Mutational analysis of an antibody Fv designed against a bacterial nucleotidyltransferase family protein

The target was a bacterial nucleotidyltransferase family protein with the sequence: MKLTREYVLEQLEQHAEELRAFGVTRIGLFGSVARGEASEDSDLDFVIELKEYTSDAFFDTAFFLEDLFGCKVDIGTIRSIRPELKDQILSEAVYAETI

The starting Fv, numbered sequentially along each chain, was: VH: QVQLVQSGSELKKPGASVKVSCKASEYTFTIFGMNWVKQAPGQGFEWMGWINRNVGKTTYAQGFTGRFVFSLDTSVSTAYLQISSLKAEDTATYYCANSIYRQIAYWGQGTTVTVSS VL: DVVMTQTPPSLPVNPGEPASISCRSSQSLLLGGTFMLLHWYLQKPGQSPQLLIYKYHKLFSGVPDRFSGSGSGTDFTLKISWVEAEDVGVYFCSQGYKKPTTFGGGTKLEIK

This is the structural model for those sequences.
Amino acid sequence: MKLTREYVLEQLEQHAEELRAFGVTRIGLFGSVARGEASEDSDLDFVIELKEYTSDAFFDTAFFLEDLFGCKVDIGTIRSIRPELKDQILSEAVYAETI
Amino acid sequence: QVQLVQSGSELKKPGASVKVSCKASEYTFTIFGMNWVKQAPGQGFEWMGWINRNVGKTTYAQGFTGRFVFSLDTSVSTAYLQISSLKAEDTATYYCANSIYRQIAYWGQGTTVTVSS
Amino acid sequence: DVVMTQTPPSLPVNPGEPASISCRSSQSLLLGGTFMLLHWYLQKPGQSPQLLIYKYHKLFSGVPDRFSGSGSGTDFTLKISWVEAEDVGVYFCSQGYKKPTTFGGGTKLEIK
């Protein structure tokens, strides 16, 4: 089943309480799924912000999203984005509304 | 409390099929996938694979890619393991188990399948 | 596959004495910082497994604090500060780092 931008964002909203429990304060989808160019093998790319930047918060969020969507998930924090890519990623990202 | 209740133990002949059910009593079935784990008599555990609830994607461990089929019926919160062409080596207790945040936290009570002539 | 090796295979202990069980992985389980998906289970006689410790050191809900876990990237230890009769069973470590999820061979804890 191909993942769509709309489906991914709906699932993020539905699971906002779990994401907040990990300390996620913002989450945005970018990459091929956000652009509507995804295939069935596409990874999901997220940019996140965390209340506290701990290993637990980061990896729990990554693994939760992988299990939720059944595919490989790449997450990055705004702090960790390479400066040369930051403007592109942030202009492309579509954020969940309630997180 | 998550509870996973499995169907009863089965005695089967070689070549038959069996379908083990695993009914979840709580929310975690609808978010997380269901793992299946084999424990042969007197032995440890082999992870057989996993089925994702949201997209229906299945992952089978290498030794379980043929005769083993995982399925879900979300309308009754039930996962299934079907084993076809049963062999004596399939004699084992089979567990369904929920993983939460990559930890298997809740196990069913197990279903013993005995394959004998 | 990540191979999980447990020692000892059998552990007879007098009631009230400490116990220690080792688990070694064939690959480092460290993802970053102190994040490691190494878990401990107890299978009591005739029962299904129950989770004791997750993320190598965290106690699962309802588990007594006489149980503790520690470890590094490849070497992990479960300790029981004093053994009670209800602790009898087979202990398993497991890694959730890579699929397939793999388990140690088990340690049978017995009362002497």

All structures and changes in binding described here were computed from predicted interfaces, not measured.

1. The first template, the starting design, received heavy R102W and light K55Q. Heavy Arg102 had lain against target Phe63 and formed salt bridges with Glu66 and Asp67, while light Lys55 paired with target Asp60. Our model suggested that the mutations greatly hindered recognition, and the template was kept. No reliable pose emerged, possibly because both removed positive charges facing acidic residues.

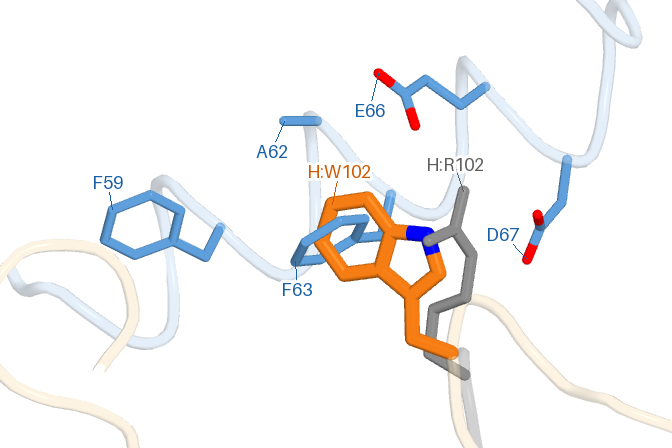
Heavy R102W overlaid on the template pose near target Phe63, Glu66 and Asp67, with the old side chain gray, the new one orange and target residues blue. Throughout, dashed lines are the polar contacts of just the one model drawn; the text counts only contacts that most of the models share.

2. Heavy N52K replaced an asparagine hydrogen-bonded to the backbone of target Asp67. With it in place, the target was predicted to be engaged far worse than by the template. The discarded variant could not be placed with confidence; lysine was probably too long to reproduce this close contact.

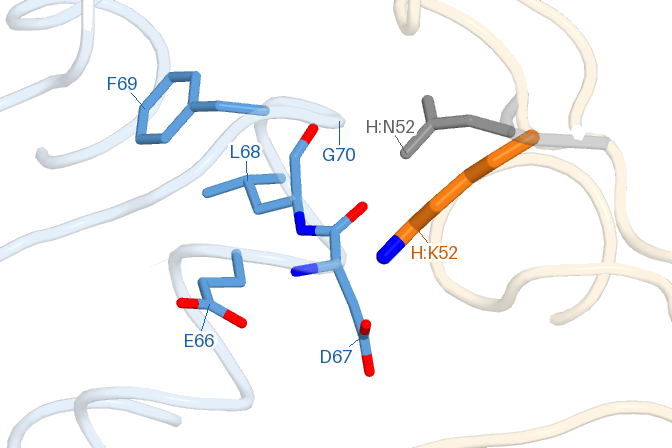
Heavy N52K overlaid on the template pose beside target Glu66 to Gly70.

3. Light L31V shortened a leucine resting on target Phe59 and Phe63. Its computed consequence was weaker binding, so leucine stayed. The pose was uncertain, but valine may have lacked the reach to cover these rings.

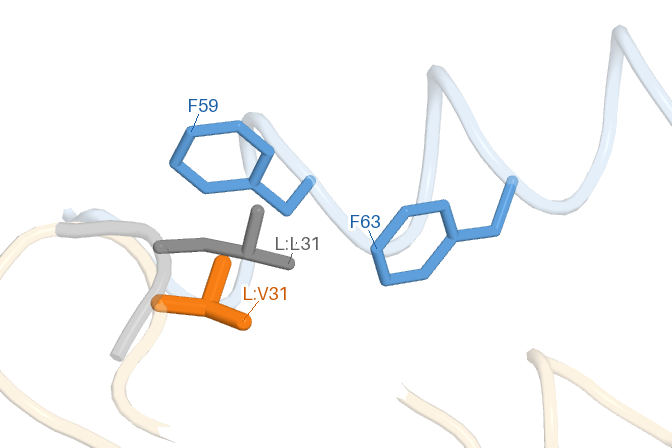
Light L31V with target Phe59 and Phe63.

4. Heavy K57L and light K55N replaced lysines that bonded, respectively, to the backbone of target Gly70 and the carboxylate of target Asp60. In predicted binding, the pair was a large step backward and was dropped. No dependable complex was obtained. The loss of either charged contact could have been responsible.

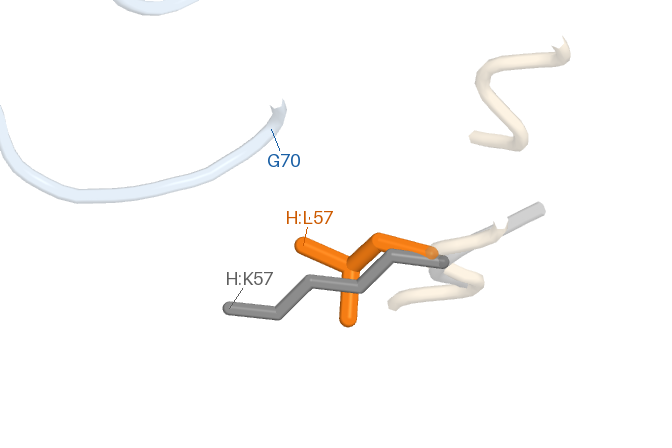
Heavy K57L overlaid on the template pose near target Gly70.

5. Heavy K57E alone reversed the charge of the lysine bonded to target Gly70. Modelling suggested much looser binding, and the template stood. Although the geometry was unresolved, glutamate cannot donate a hydrogen bond to a backbone carbonyl and may have been repelled by the acidic surface.

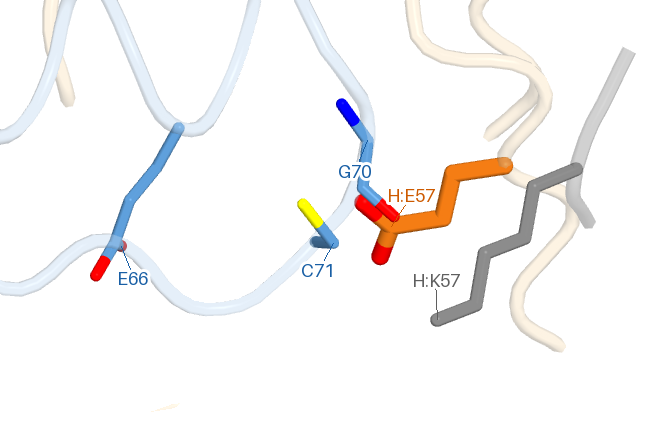
Heavy K57E overlaid on the template pose with target Glu66, Gly70 and Cys71.

6. Heavy F29S replaced a CDR-H1 phenylalanine that had no consistent target contact. Our model suggested that it enhanced recognition, and this variant became the template. Ser29 touched target Glu18 and hydrogen-bonded to it. Either this contact or the removal of a bulky ring might have helped the loop settle.

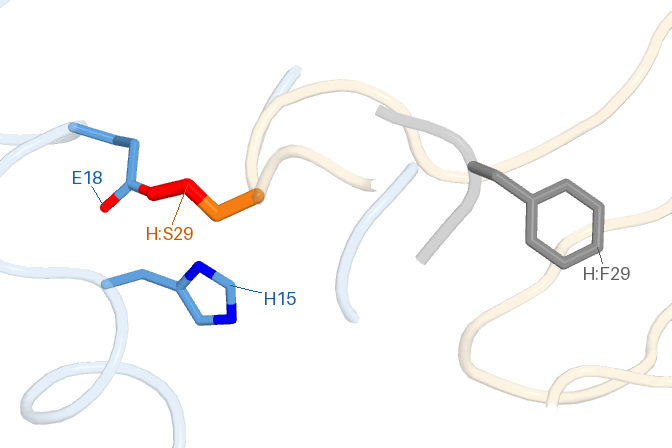
Heavy F29S with target His15 and Glu18, the earlier binder overlaid on the variant's pose.

7. Heavy S29G removed the side chain bonded to target Glu18. With glycine in place, the target was predicted to be engaged about as well as by the template, which kept serine. The Gly29 backbone bonded to target His15 instead, suggesting that small size mattered more here than the hydroxyl.

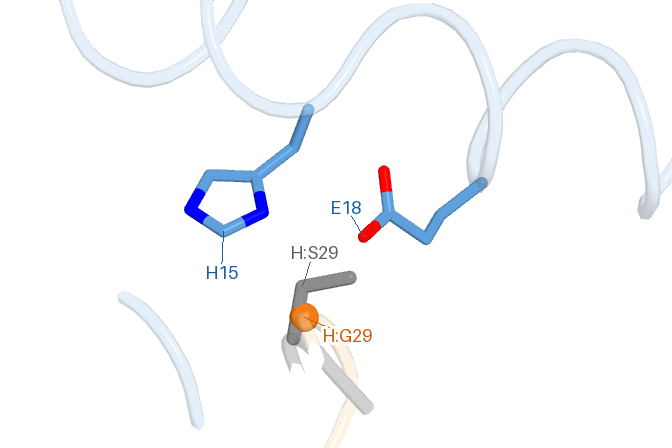
Heavy S29G with target His15 and Glu18.

8. Heavy Y101A was combined with light F35K and L37F. Heavy Tyr101 had touched target Phe22, light Phe35 had covered target Ser55, Asp56, Phe59 and Phe63, and light Leu37 had also met Phe63. The computed consequence was far weaker binding, and none was retained. Without a trustworthy pose, lost aromatic packing and crowding at light position 37 both remained plausible causes.

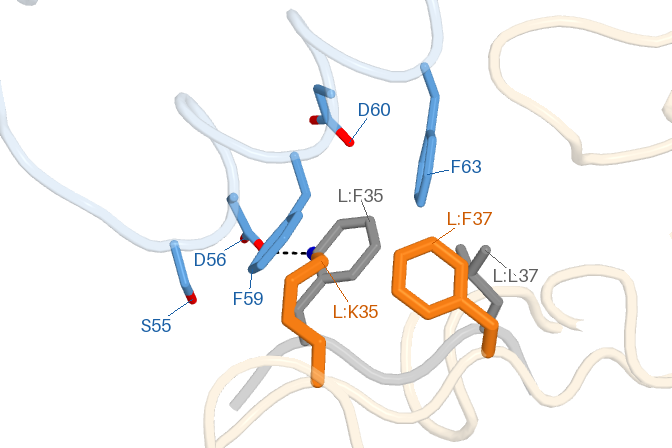
Light F35K and L37F with target Ser55, Asp56, Phe59, Asp60 and Phe63.

9. Heavy S29N, N54L and K57L altered residues that, respectively, bonded to target Glu18, bonded to the backbone of target Leu68 and grazed target Gly70. In predicted binding, the variant fell far behind the template and was set aside. Its placement was uncertain, but the leucine side chains could not have supplied the hydrogen bonds that CDR-H2 appeared to rely on.

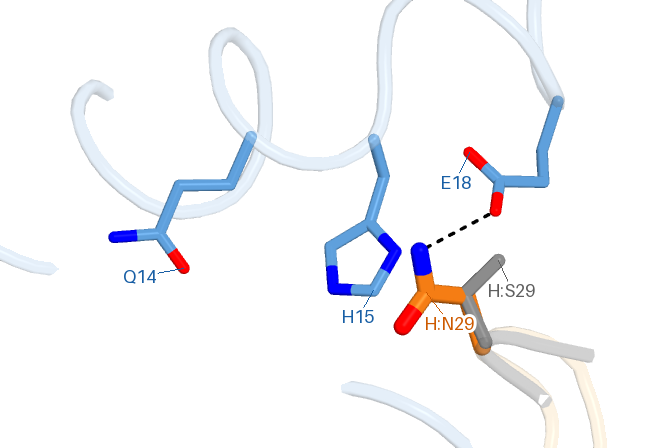
Heavy S29N with target Gln14, His15 and Glu18.

10. Heavy V55T and Y101R were introduced with light F35Y. Heavy Val55 had touched target Met1, heavy Tyr101 target Phe22, and light Phe35 the target helix from Ser55 to Phe63. The modelled complex suggested tighter binding, and all three entered the template. Heavy Thr55 added contact with target Phe69. Heavy Arg101 lay across target Phe22, Asp60, Phe63 and Phe64, its backbone bonding to Asp67. Light Tyr35 preserved the ring's packing and added a hydrogen bond to target Asp60. Elsewhere, light Lys55 gained a salt bridge to target Asp56, and heavy Arg102 lost its bridge to target Asp67. Combining packing with polar groups probably suited this aromatic, acidic surface, although no mutation could be credited individually.

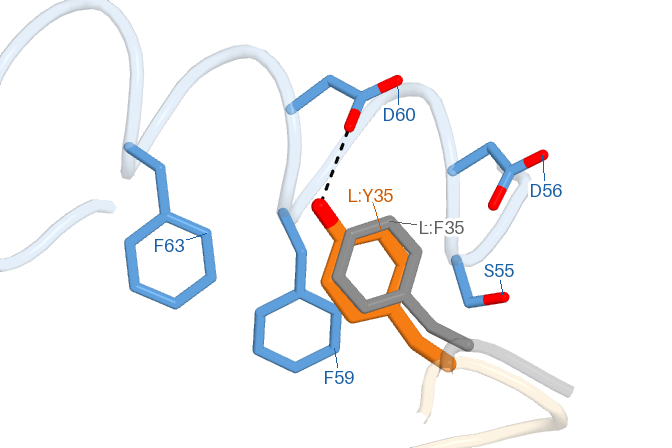
Light F35Y with target Ser55, Asp56, Phe59, Asp60 and Phe63.

11. Heavy F32L and R101W replaced a ring resting on target Phe64, Asp67 and Leu68 and the arginine spanning the target's phenylalanines. Our model suggested that they hindered recognition, and neither was kept. Heavy Leu32 retained the ring's partners, but heavy Trp101 touched only target Phe22. Heavy Thr55 lost target Phe69, while heavy Ser29 and Thr30 gained contacts with target Glu18. The narrower reach at position 101 was the likelier cause.

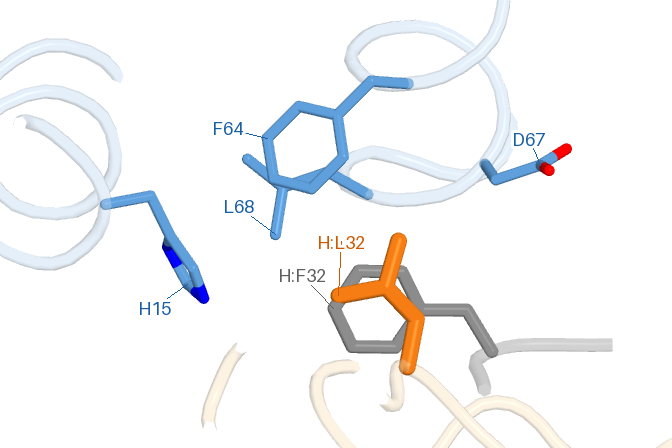
Heavy F32L with target His15, Phe64, Asp67 and Leu68.

12. Heavy A105P accompanied light G32S and K99E. Of the original residues, only light Gly32 approached the target, brushing Ser55 and Phe59. With these mutations, predicted engagement roughly matched that of the template, which was retained. Light Ser32 hydrogen-bonded to target Ser55 and leaned on Phe59, while the other two positions still made no lasting contact. Heavy Thr30 and Asn54 gained contacts with target Glu18 and Tyr7, respectively. These additions did not explain the unchanged outcome.

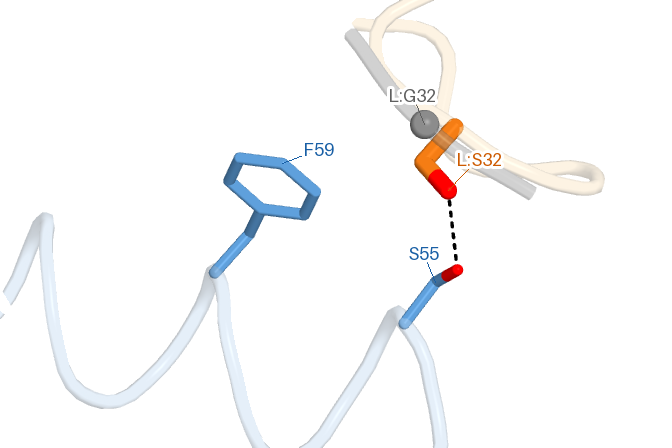
Light G32S with target Ser55 and Phe59.

13. Light G32S was then made alone, at the same glycine skirting target Ser55 and Phe59. Computed binding held about level, and the template did not change. Serine again bonded to Ser55 and touched Phe59. Such bonds may merely have replaced bonds to water, bringing little net benefit.

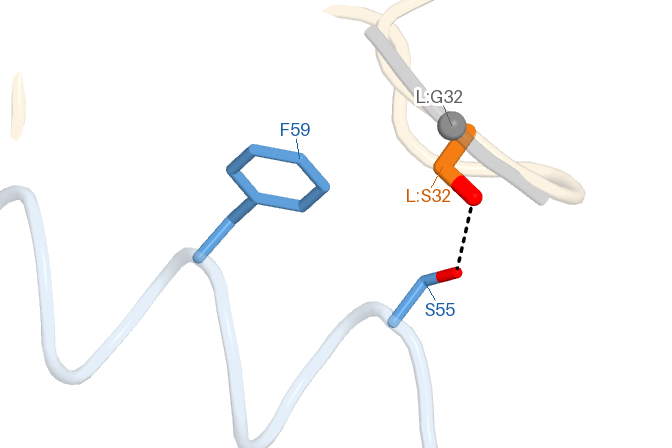
Light G32S beside target Ser55 and Phe59.

14. Heavy I100N and R102T were combined with light Y35N. Heavy Ile100 had grazed target Asp67, heavy Arg102 had engaged target Phe63 and Glu66, and light Tyr35 had covered the target helix while bonding to Asp60. In predicted binding, this was a large step backward, and the variant was dropped. Heavy Asn100 still grazed Asp67, heavy Thr102 kept Phe63 without the Glu66 salt bridge, and light Asn35 made only a bond to target Asp56. Heavy Arg101 lost packing against target Phe22 and Asp60, as did heavy Thr55 against Phe69. These losses apparently outweighed new CDR-H1 contacts with target Glu18.

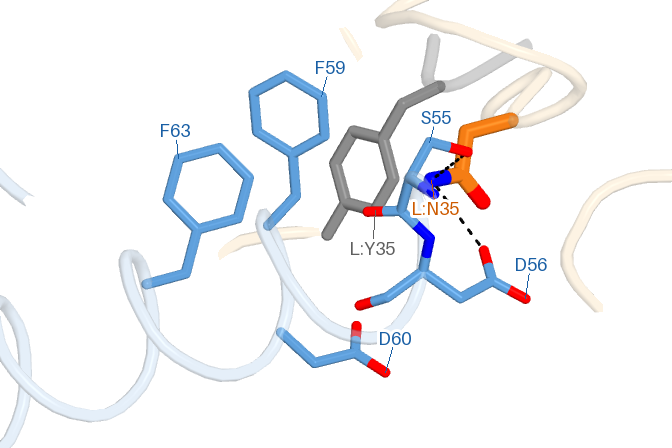
Light Y35N with target Ser55, Asp56, Phe59, Asp60 and Phe63.

15. Light G32R, Y35R and L37K changed the glycine near target Ser55, the tyrosine over target Phe59 and Phe63, and the leucine against Phe63. Modelling suggested far looser binding, leaving the template in place. No credible pose was found. Despite the nearby acidic residues, clustered positive charges were probably a poor substitute for hydrophobic packing.

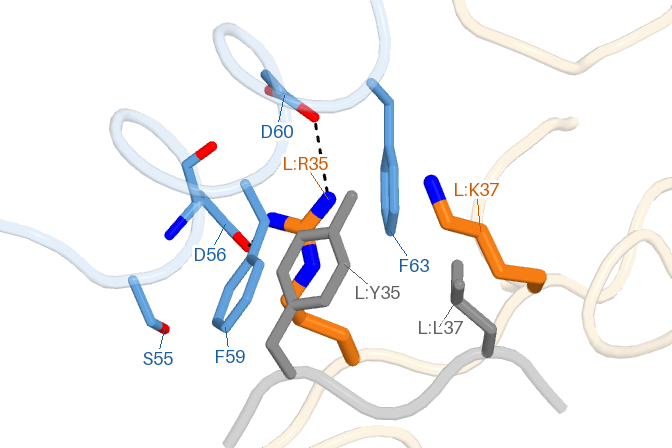
Light Y35R and L37K with target Asp56, Phe59, Asp60 and Phe63.

16. Heavy K57R was paired with light G32S. The lysine had only skimmed target Met1, Glu40, Gly70 and Cys71, and the glycine target Ser55 and Phe59. Our model suggested that recognition was essentially unaffected, and the pair was not adopted. Heavy Arg57 bonded to the backbones of target Met1 and Glu40 and touched Leu3 and Cys71, while light Ser32 repeated its earlier contacts. Heavy Thr30 met target Glu18, and heavy Thr55 bonded to the backbone of target Phe69. The richer contacts again did not account for the result.

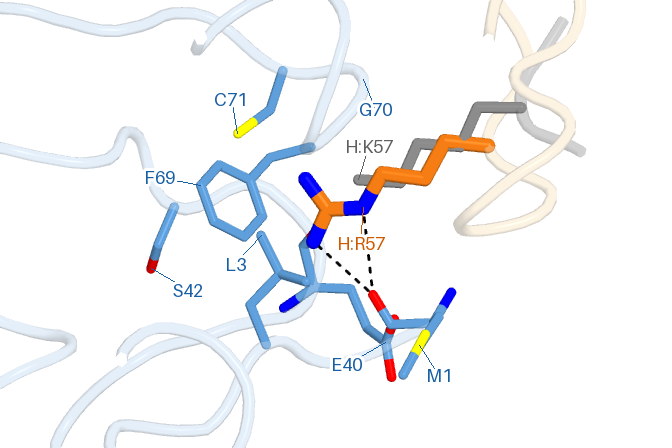
Heavy K57R with target Met1, Leu3, Glu40, Gly70 and Cys71.

17. Heavy G33V, at a glycine with no stable target contact, was combined with heavy K57R, at the lysine skimming target Met1 and Glu40. With both in place, the target was predicted to be engaged better, and the variant became the template. Heavy Val33 rested on target Asp67, and heavy Arg57 again reached target Met1, Leu3 and Glu40. Heavy Thr30, Asn54 and Thr55 gained contacts with target Glu18, Tyr7 and Phe69, respectively. Because K57R had brought no gain in the preceding variant, valine plausibly helped by filling a gap, although it was never tested alone.

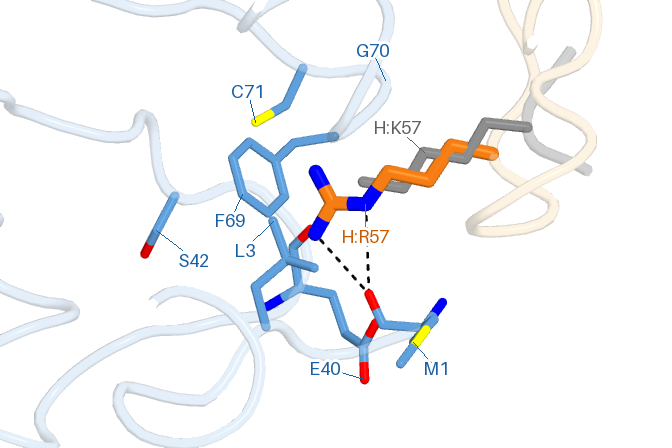
Heavy K57R beside target Met1, Leu3, Glu40 and Phe69.

18. Heavy T55R was introduced with light G32D and L37S. Heavy Thr55 had contacted target Met1 and Phe69, the light Gly32 backbone had bonded to target Ser55, and light Leu37 had touched target Phe63. The computed consequence was weaker binding, so the template stood. Heavy Arg55 bonded to the backbones of target Met1 and Phe69, but heavy Arg57 lost its bond to Met1, and heavy Asn54 its bonds to target Tyr7 and Gln11. Light Asp32 kept the backbone bond and touched target Phe59, whereas light Ser37 lost contact. Competition within CDR-H2 and lost packing may both have contributed.

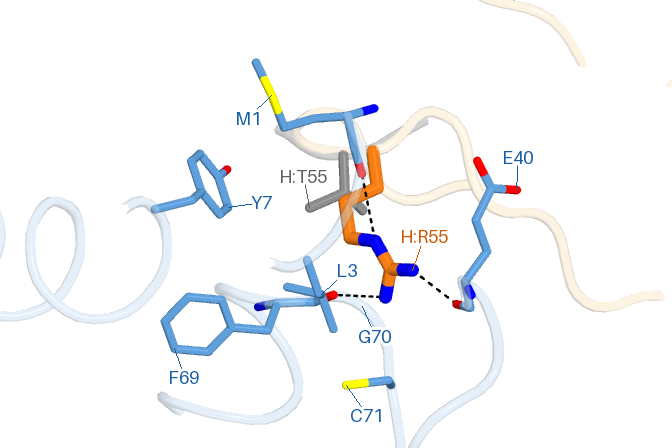
Heavy T55R with target Met1, Leu3, Tyr7 and Phe69.

The best design was variant 17, carrying heavy F29S, G33V, V55T, K57R and Y101R and light F35Y. It was predicted to bind far better than the starting Fv, through a confidently modelled interface.

Its sequence was: VH: QVQLVQSGSELKKPGASVKVSCKASEYTSTIFVMNWVKQAPGQGFEWMGWINRNTGRTTYAQGFTGRFVFSLDTSVSTAYLQISSLKAEDTATYYCANSIRRQIAYWGQGTTVTVSS VL: DVVMTQTPPSLPVNPGEPASISCRSSQSLLLGGTYMLLHWYLQKPGQSPQLLIYKYHKLFSGVPDRFSGSGSGTDFTLKISWVEAEDVGVYFCSQGYKKPTTFGGGTKLEIK

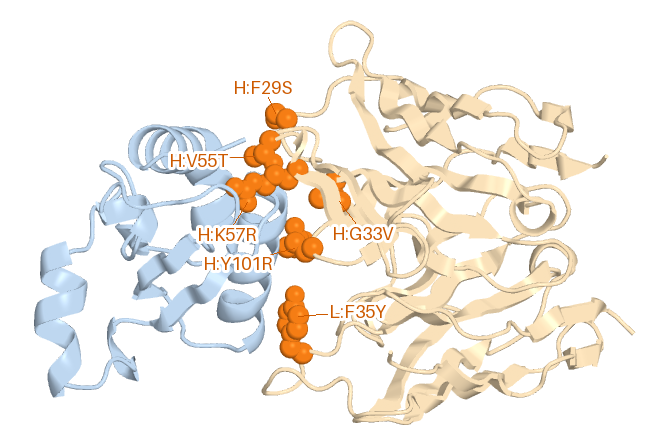
The final complex, with the target pale blue, the binder pale orange and side chains differing from the start as orange spheres.

Overall, the predictions favored a binder that covered the target's phenylalanines while pairing with the acidic residues around them. In the light chain, this meant hydrophobic Leu31 and Leu37 and aromatic Tyr35 over the target's Phe59 and Phe63 patch, with the tyrosine also bonding to Asp60. Light Lys55 and Lys58 supplied positive charge near target Asp56 and Asp60. In CDR-H3, the long side chains of Arg101 and Arg102 served both purposes, lying against target rings and forming salt bridges with Asp60 and Glu66, respectively.

Elsewhere in the heavy chain, the favored design used the hydrogen-bond donors Asn52, Asn54, Thr55 and Arg57 to engage exposed target backbone. It had a small residue at position 29, and hydrophobic Phe32 and Val33 beside target Asp67.

The predictions disfavored lysine at heavy 52, glutamate at heavy 57 and the shorter valine at light 31. From combined mutations only, they also argued against losing the ring at light 35, the leucine at light 37, or the positive charges at light 55 and heavy 101 and 102. Extra hydrogen bonds, as with serine at light 32, were not in themselves enough to improve predicted binding.